Interviewer: The target is a DNA-binding protein from Bacillales, and the binder is a 65-residue minibinder.

Target sequence: MLKNPPLVVDNTVISVYGKSNQFTLLESLYAGNIIIPTEVITEAIVIPSLEAQIKRALGNGWLQEHRINYVDHPNQLKNFARLRKRFGDGESAVMAIAKDQNCTVGSDDLRATHKYCRTNSIPMLGSLGILYDSYDRDHIDEQEGQAILTDMLSKGYRCPVKKFNEILEWFQNGKGRELF

Starting binder sequence: MSEEEEEELDKDPEFRYMKRQIRKILKKEGMSLSKSQISDAALMYLVRPEGSLEEFLKNAKKYLQ

What is the site like?

Designer: It is largely helical. The target's Pro74, Leu77, Phe80 and Ala81 offer nonpolar surface among the basic Lys78, Arg82, Arg84 and Lys85. A target loop adds Arg67, Ile68, Tyr70 and Val71, and its Glu39 supplies a negative charge. All structures and outcomes here are computed predictions, not measurements.

Interviewer: Each mutant is built on the best design so far, the incumbent, and compared with it. How do the binder substitutions L43I, E50Q and F56L fare?

Designer: The mutant underperforms badly in silico, with no reliable pose. In the incumbent, Leu43 rests against target Arg82, Glu50 forms a salt bridge with target Arg67, and Phe56 lies against target Tyr70. Losing the charge or the aromatic ring could hurt, as could a branched isoleucine in helix 3.

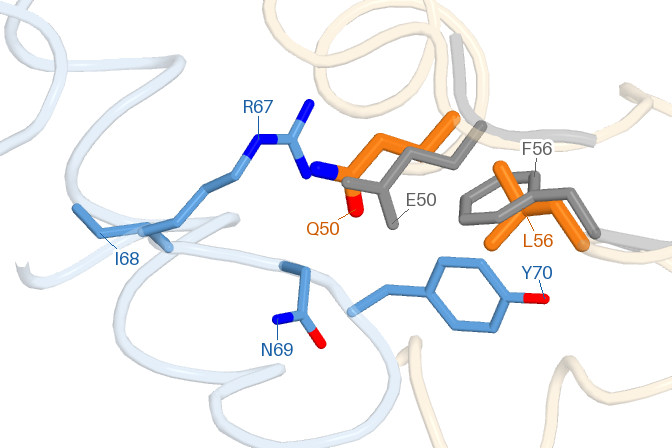
E50Q and F56L are overlaid on the earlier pose, with old side chains gray, new ones orange, and target Arg67, Ile68, Asn69 and Tyr70 blue. These views use one predicted model apiece and draw its polar contacts as dashes; the text follows the consensus of the predictions, so the two can differ.

Interviewer: What about L43M with R48E?

Designer: It underperforms by a wide margin, and its placement is uncertain. The binder's loop residue Arg48, although near the like charge of target Arg67, pairs with target Glu39, hydrogen-bonds to the Ile68 backbone and touches Leu77. Glutamate would probably repel Glu39, though methionine's share is unknown.

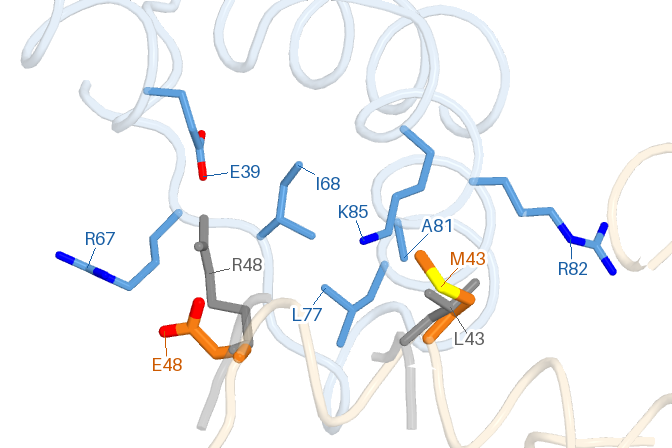
R48E and L43M are shown with target residues including Glu39, Arg67 and Arg82.

Interviewer: And M1I, L43F and R48L?

Designer: This mutant also underperforms heavily, without a dependable pose. Leucine cannot make Arg48's salt bridge or side-chain hydrogen bond. The binder's Met1 and Leu43 both lean on target Arg82, so reshaping them may contribute too.

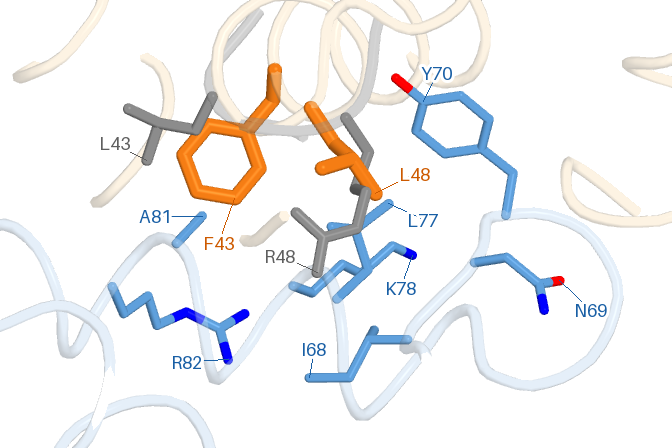
R48L and L43F appear with target residues including Ile68, Leu77 and Arg82.

Interviewer: What happens with D40I, N59H and K62P?

Designer: It underperforms severely and cannot be placed with confidence. Isoleucine gives up the salt bridge from binder Asp40 to target Arg82. In helix 4, Asn59 only grazes target Tyr70 and Lys62 has no stable contact, but proline could disrupt the helix itself.

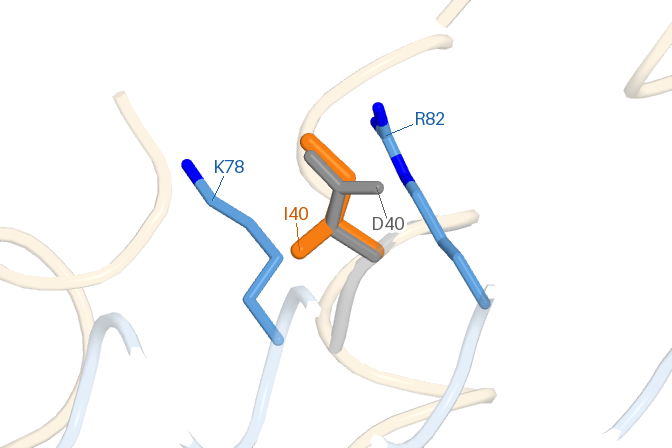
D40I is overlaid on the earlier pose beside target Lys78 and Arg82.

Interviewer: How about V47L and Y63S?

Designer: The pair underperforms in silico, leaving the pose unresolved. Binder Val47, in helix 3, sits among target Leu77, Phe80, Ala81 and Arg84, where leucine may be too long. Serine also removes the ring that binder Tyr63 lays against target Tyr70 and Pro74.

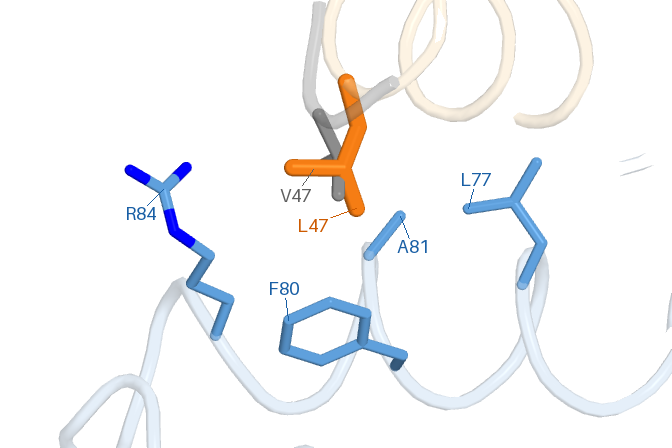
V47L is shown among target Leu77, Phe80, Ala81 and Arg84.

Interviewer: What do R48M and E50K do?

Designer: They underperform the incumbent. Binder Met48 touches target Ile68, Asn69 and Leu77, and Lys50 touches target Tyr70, but the salt bridges to Glu39 and Arg67 are gone. Binder Leu43 gains target Lys85, while Val47 loses target Leu77. The new packing apparently does not make up for the paired charges.

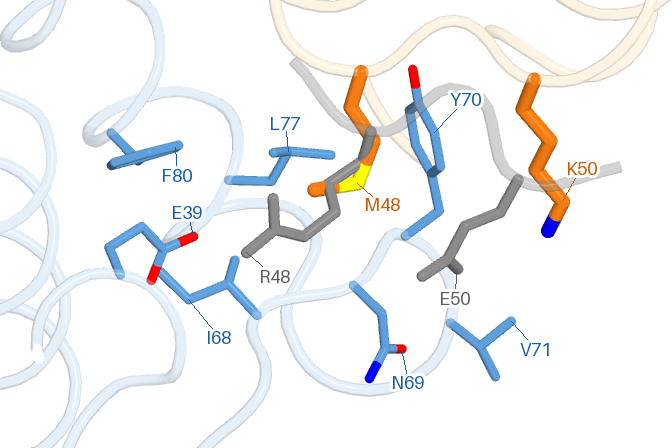
R48M and E50K appear with target residues including Glu39, Ile68, Tyr70 and Leu77.

Interviewer: And E5K with Y63W?

Designer: That mutant underperforms. Binder Trp63 meets target Tyr70 and Pro74 just as tyrosine does, and position 5 in helix 1 goes from brushing target Arg82 to brushing Arg86. These contacts don't explain the loss, though lysine may be unwelcome near basic residues.

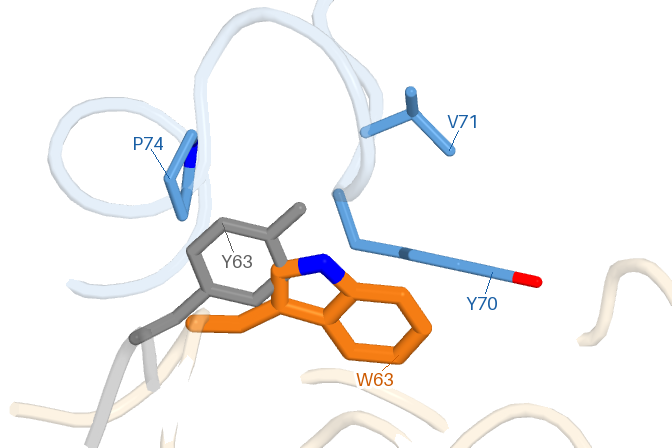
Y63W is shown beside target Tyr70, Val71 and Pro74.

Interviewer: What about D40I, V47A and N59H?

Designer: It outperforms the start in silico and becomes the incumbent. Binder Ile40 keeps contact with target Lys78 but loses the Arg82 salt bridge. Ala47 touches only Phe80 and Ala81 on the target, and His59 now rests against target Tyr70. D40I and N59H also appear in the heavily underperforming K62P mutant, which suggests that proline hurts, alanine helps, or both.

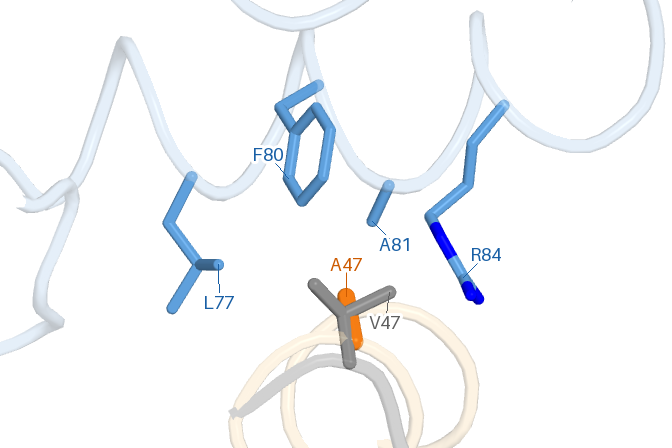
V47A is shown with target Leu77, Phe80, Ala81 and Arg84.

Interviewer: From there, how do A47L and Y63E fare?

Designer: They underperform by a long way, and no trustworthy pose emerges. Leucine may crowd target Phe80 and Ala81 where alanine fits, while glutamate puts a charge in place of the ring touching target Pro74. Either could be responsible.

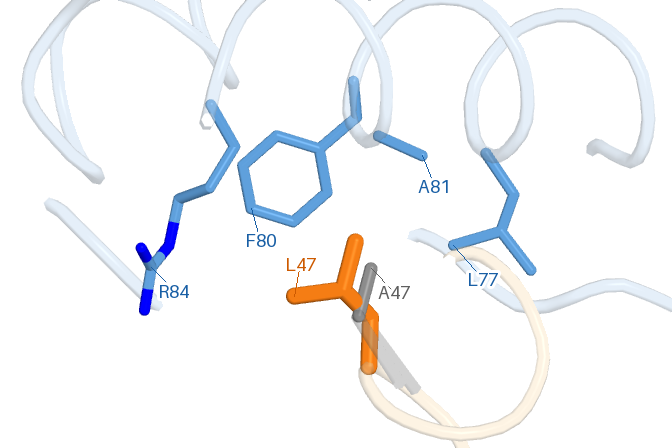
A47L appears among target Leu77, Phe80, Ala81 and Arg84.

Interviewer: And A60V with Y63F?

Designer: This mutant strongly outperforms the incumbent in silico, and both substitutions carry forward. Binder Val60 reaches target Tyr70, where alanine has no lasting contact. Phe63 touches target Asn75 and Lys78 as well as Pro74. Binder Met44 also gains target Pro74, and His59 gains target Val71. A more hydrophobic face probably seats helix 4 better, though neither substitution can take sole credit.

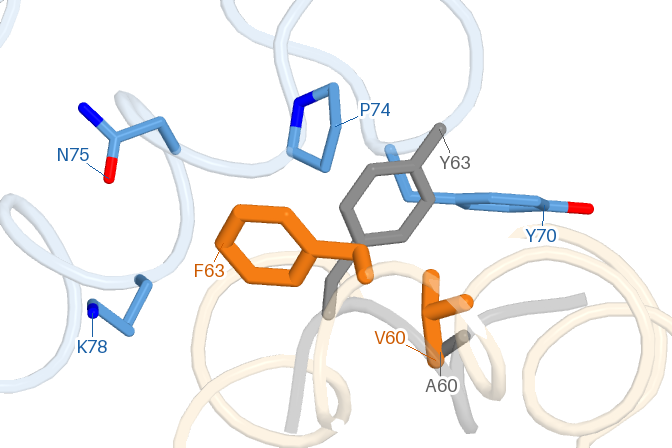
Y63F and A60V are shown with target Tyr70, Pro74, Asn75 and Lys78.

Interviewer: What comes of L9A, Y17K and S36N?

Designer: The mutant is about level with the incumbent, which stays. Alanine loses binder Leu9's contact with target Lys85, so that contact seems dispensable. Binder positions 17 and 36 have no consistent target contact before or after.

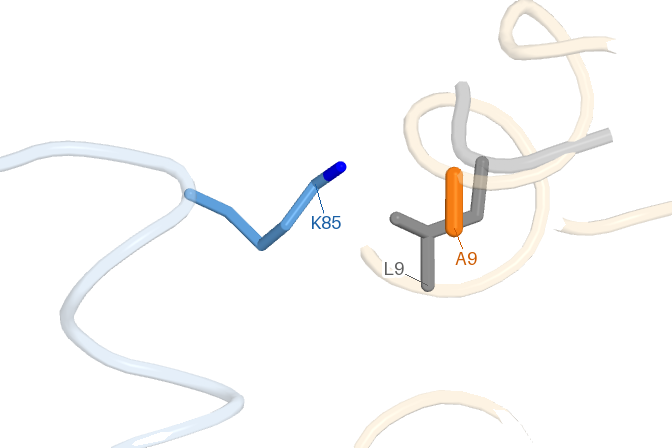
L9A is shown beside target Lys85.

Interviewer: How about E5K, L9A and R48Y?

Designer: It underperforms sharply, with no settled pose. In this incumbent, Glu5 forms a salt bridge with target Arg82, which lysine would repel, and tyrosine cannot replace Arg48's charge pairing with target Glu39. Since L9A is tolerated in the previous mutant, those two are the likelier causes.

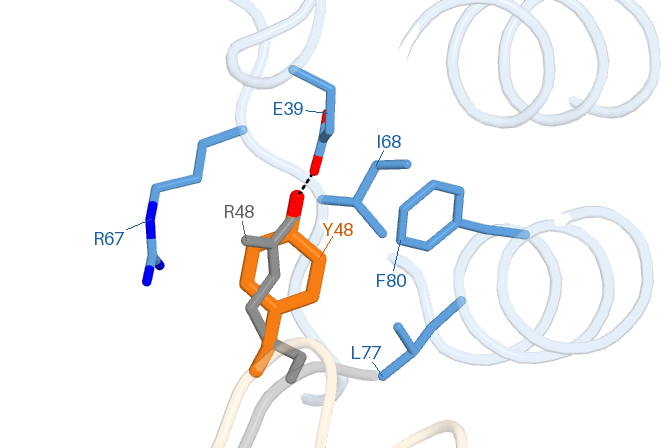
R48Y appears with target Glu39, Arg67, Ile68, Leu77 and Phe80.

Interviewer: And L9W, A47V and V60S?

Designer: Together they underperform greatly, and the pose is uncertain. Serine takes away Val60's nonpolar surface against target Tyr70, valine restores bulk beside target Phe80 and Ala81, and tryptophan adds a large ring near target Lys85. Their effects cannot be separated.

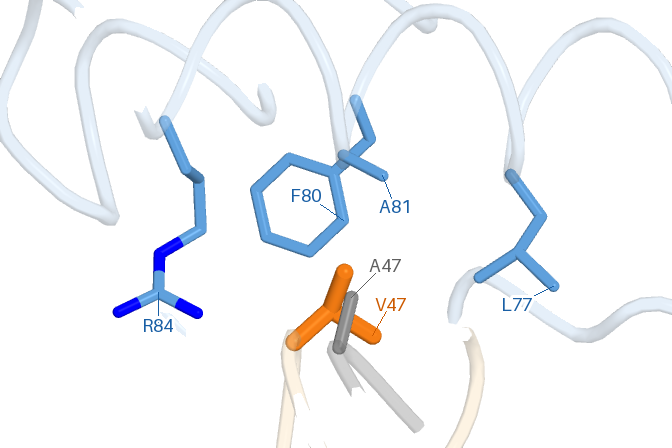
A47V is shown among target Leu77, Phe80, Ala81 and Arg84.

Interviewer: What do E7R and Q65N do?

Designer: They roughly match the incumbent and are not kept. Binder position 7 has no regular contact either way. Unlike glutamine, the terminal Asn65 engages target Lys78, through a backbone hydrogen bond. Binder His59 gains hydrogen bonds to the backbone of target Tyr70 and Val71, and Leu43 gains target Lys85. However, binder Met44 loses Pro74, and Phe63 loses Asn75 and Lys78, so the changes may cancel.

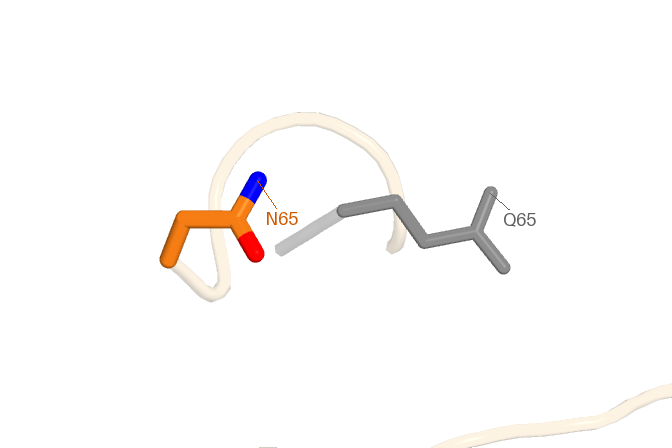
Q65N is shown with the old binder overlaid on the new pose and no target residue near enough to draw.

Interviewer: What about L43E and E50M?

Designer: The mutant underperforms in silico. Binder Glu43 forms a salt bridge with target Arg82, which leucine only skims. Met50 trades the salt bridge with target Arg67 for contact with Asn69 and Tyr70. Binder Arg48 also loses target Leu77, and His59 loses target Val71. The losses seem to outweigh the new charge pair.

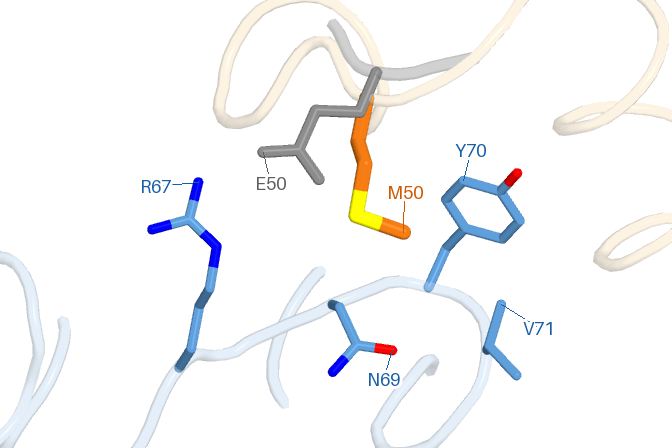
E50M appears with target Arg67, Asn69, Tyr70 and Val71.

Interviewer: And M1Y, E5D and A47F?

Designer: It underperforms by a large margin. Binder Tyr1 and Asp5 meet target Lys85, with the position 5 salt bridge moving there from Arg82. Phe47 touches target Glu39, Leu77 and Phe80 but not Ala81. Binder His59 and Phe63 gain hydrogen bonds involving backbone, yet Ile40, Met44 and Phe63 lose target Lys78, Pro74 and Asn75, respectively. The large ring at 47 may be shifting helix 3.

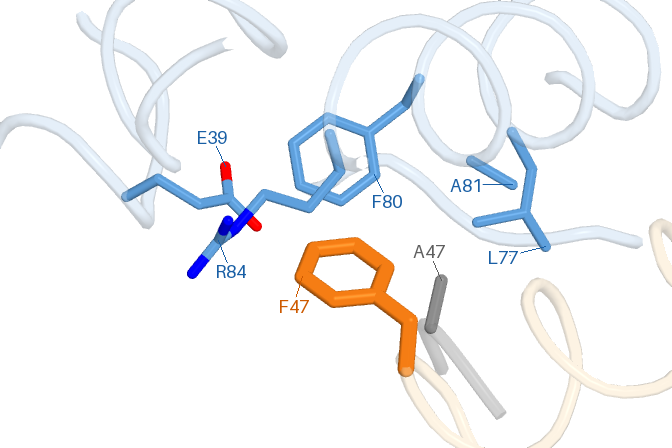
A47F is shown with target Glu39, Leu77, Phe80, Ala81 and Arg84.

Interviewer: Which design is best overall?

Designer: The one carrying D40I, V47A, N59H, A60V and Y63F. It far outperforms the start in silico, and its interface is predicted with confidence.

Final sequence: MSEEEEEELDKDPEFRYMKRQIRKILKKEGMSLSKSQISIAALMYLARPEGSLEEFLKHVKKFLQ

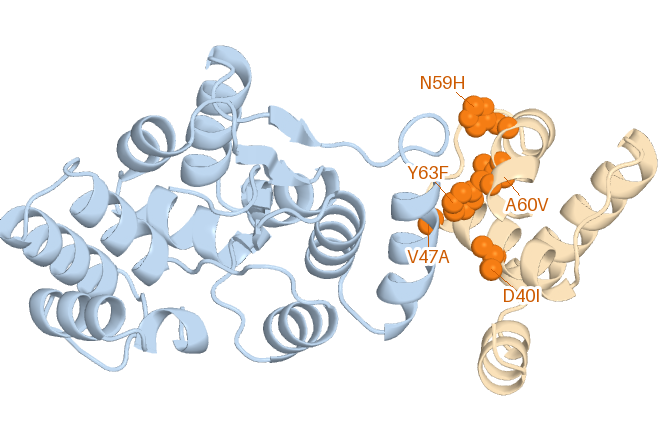
The final complex shows the target in pale blue and the binder in pale orange, with side chains that differ from the start as orange spheres.

Interviewer: So what does this target want from a binder?

Designer: The predictions favor close nonpolar packing flanked by complementary charges. On binder helix 3, that means a small Ala47 against target Phe80 and Ala81, with Ile40 on target Lys78 and Met44 across target Pro74, Leu77 and Lys78. On helix 4, Phe56, His59 and Val60 gather around target Tyr70, while Phe63 covers target Pro74, Asn75 and Lys78. The binder's Arg48, Glu50 and Glu5 pair with target Glu39, Arg67 and Arg82, respectively.

Because the substitutions come in groups, advice on single positions is inference. The predictions argue against replacing Arg48, removing the acids at binder positions 5 and 50, adding bulk at 47, putting small polar or charged side chains at 60 or 63, and placing proline in helix 4.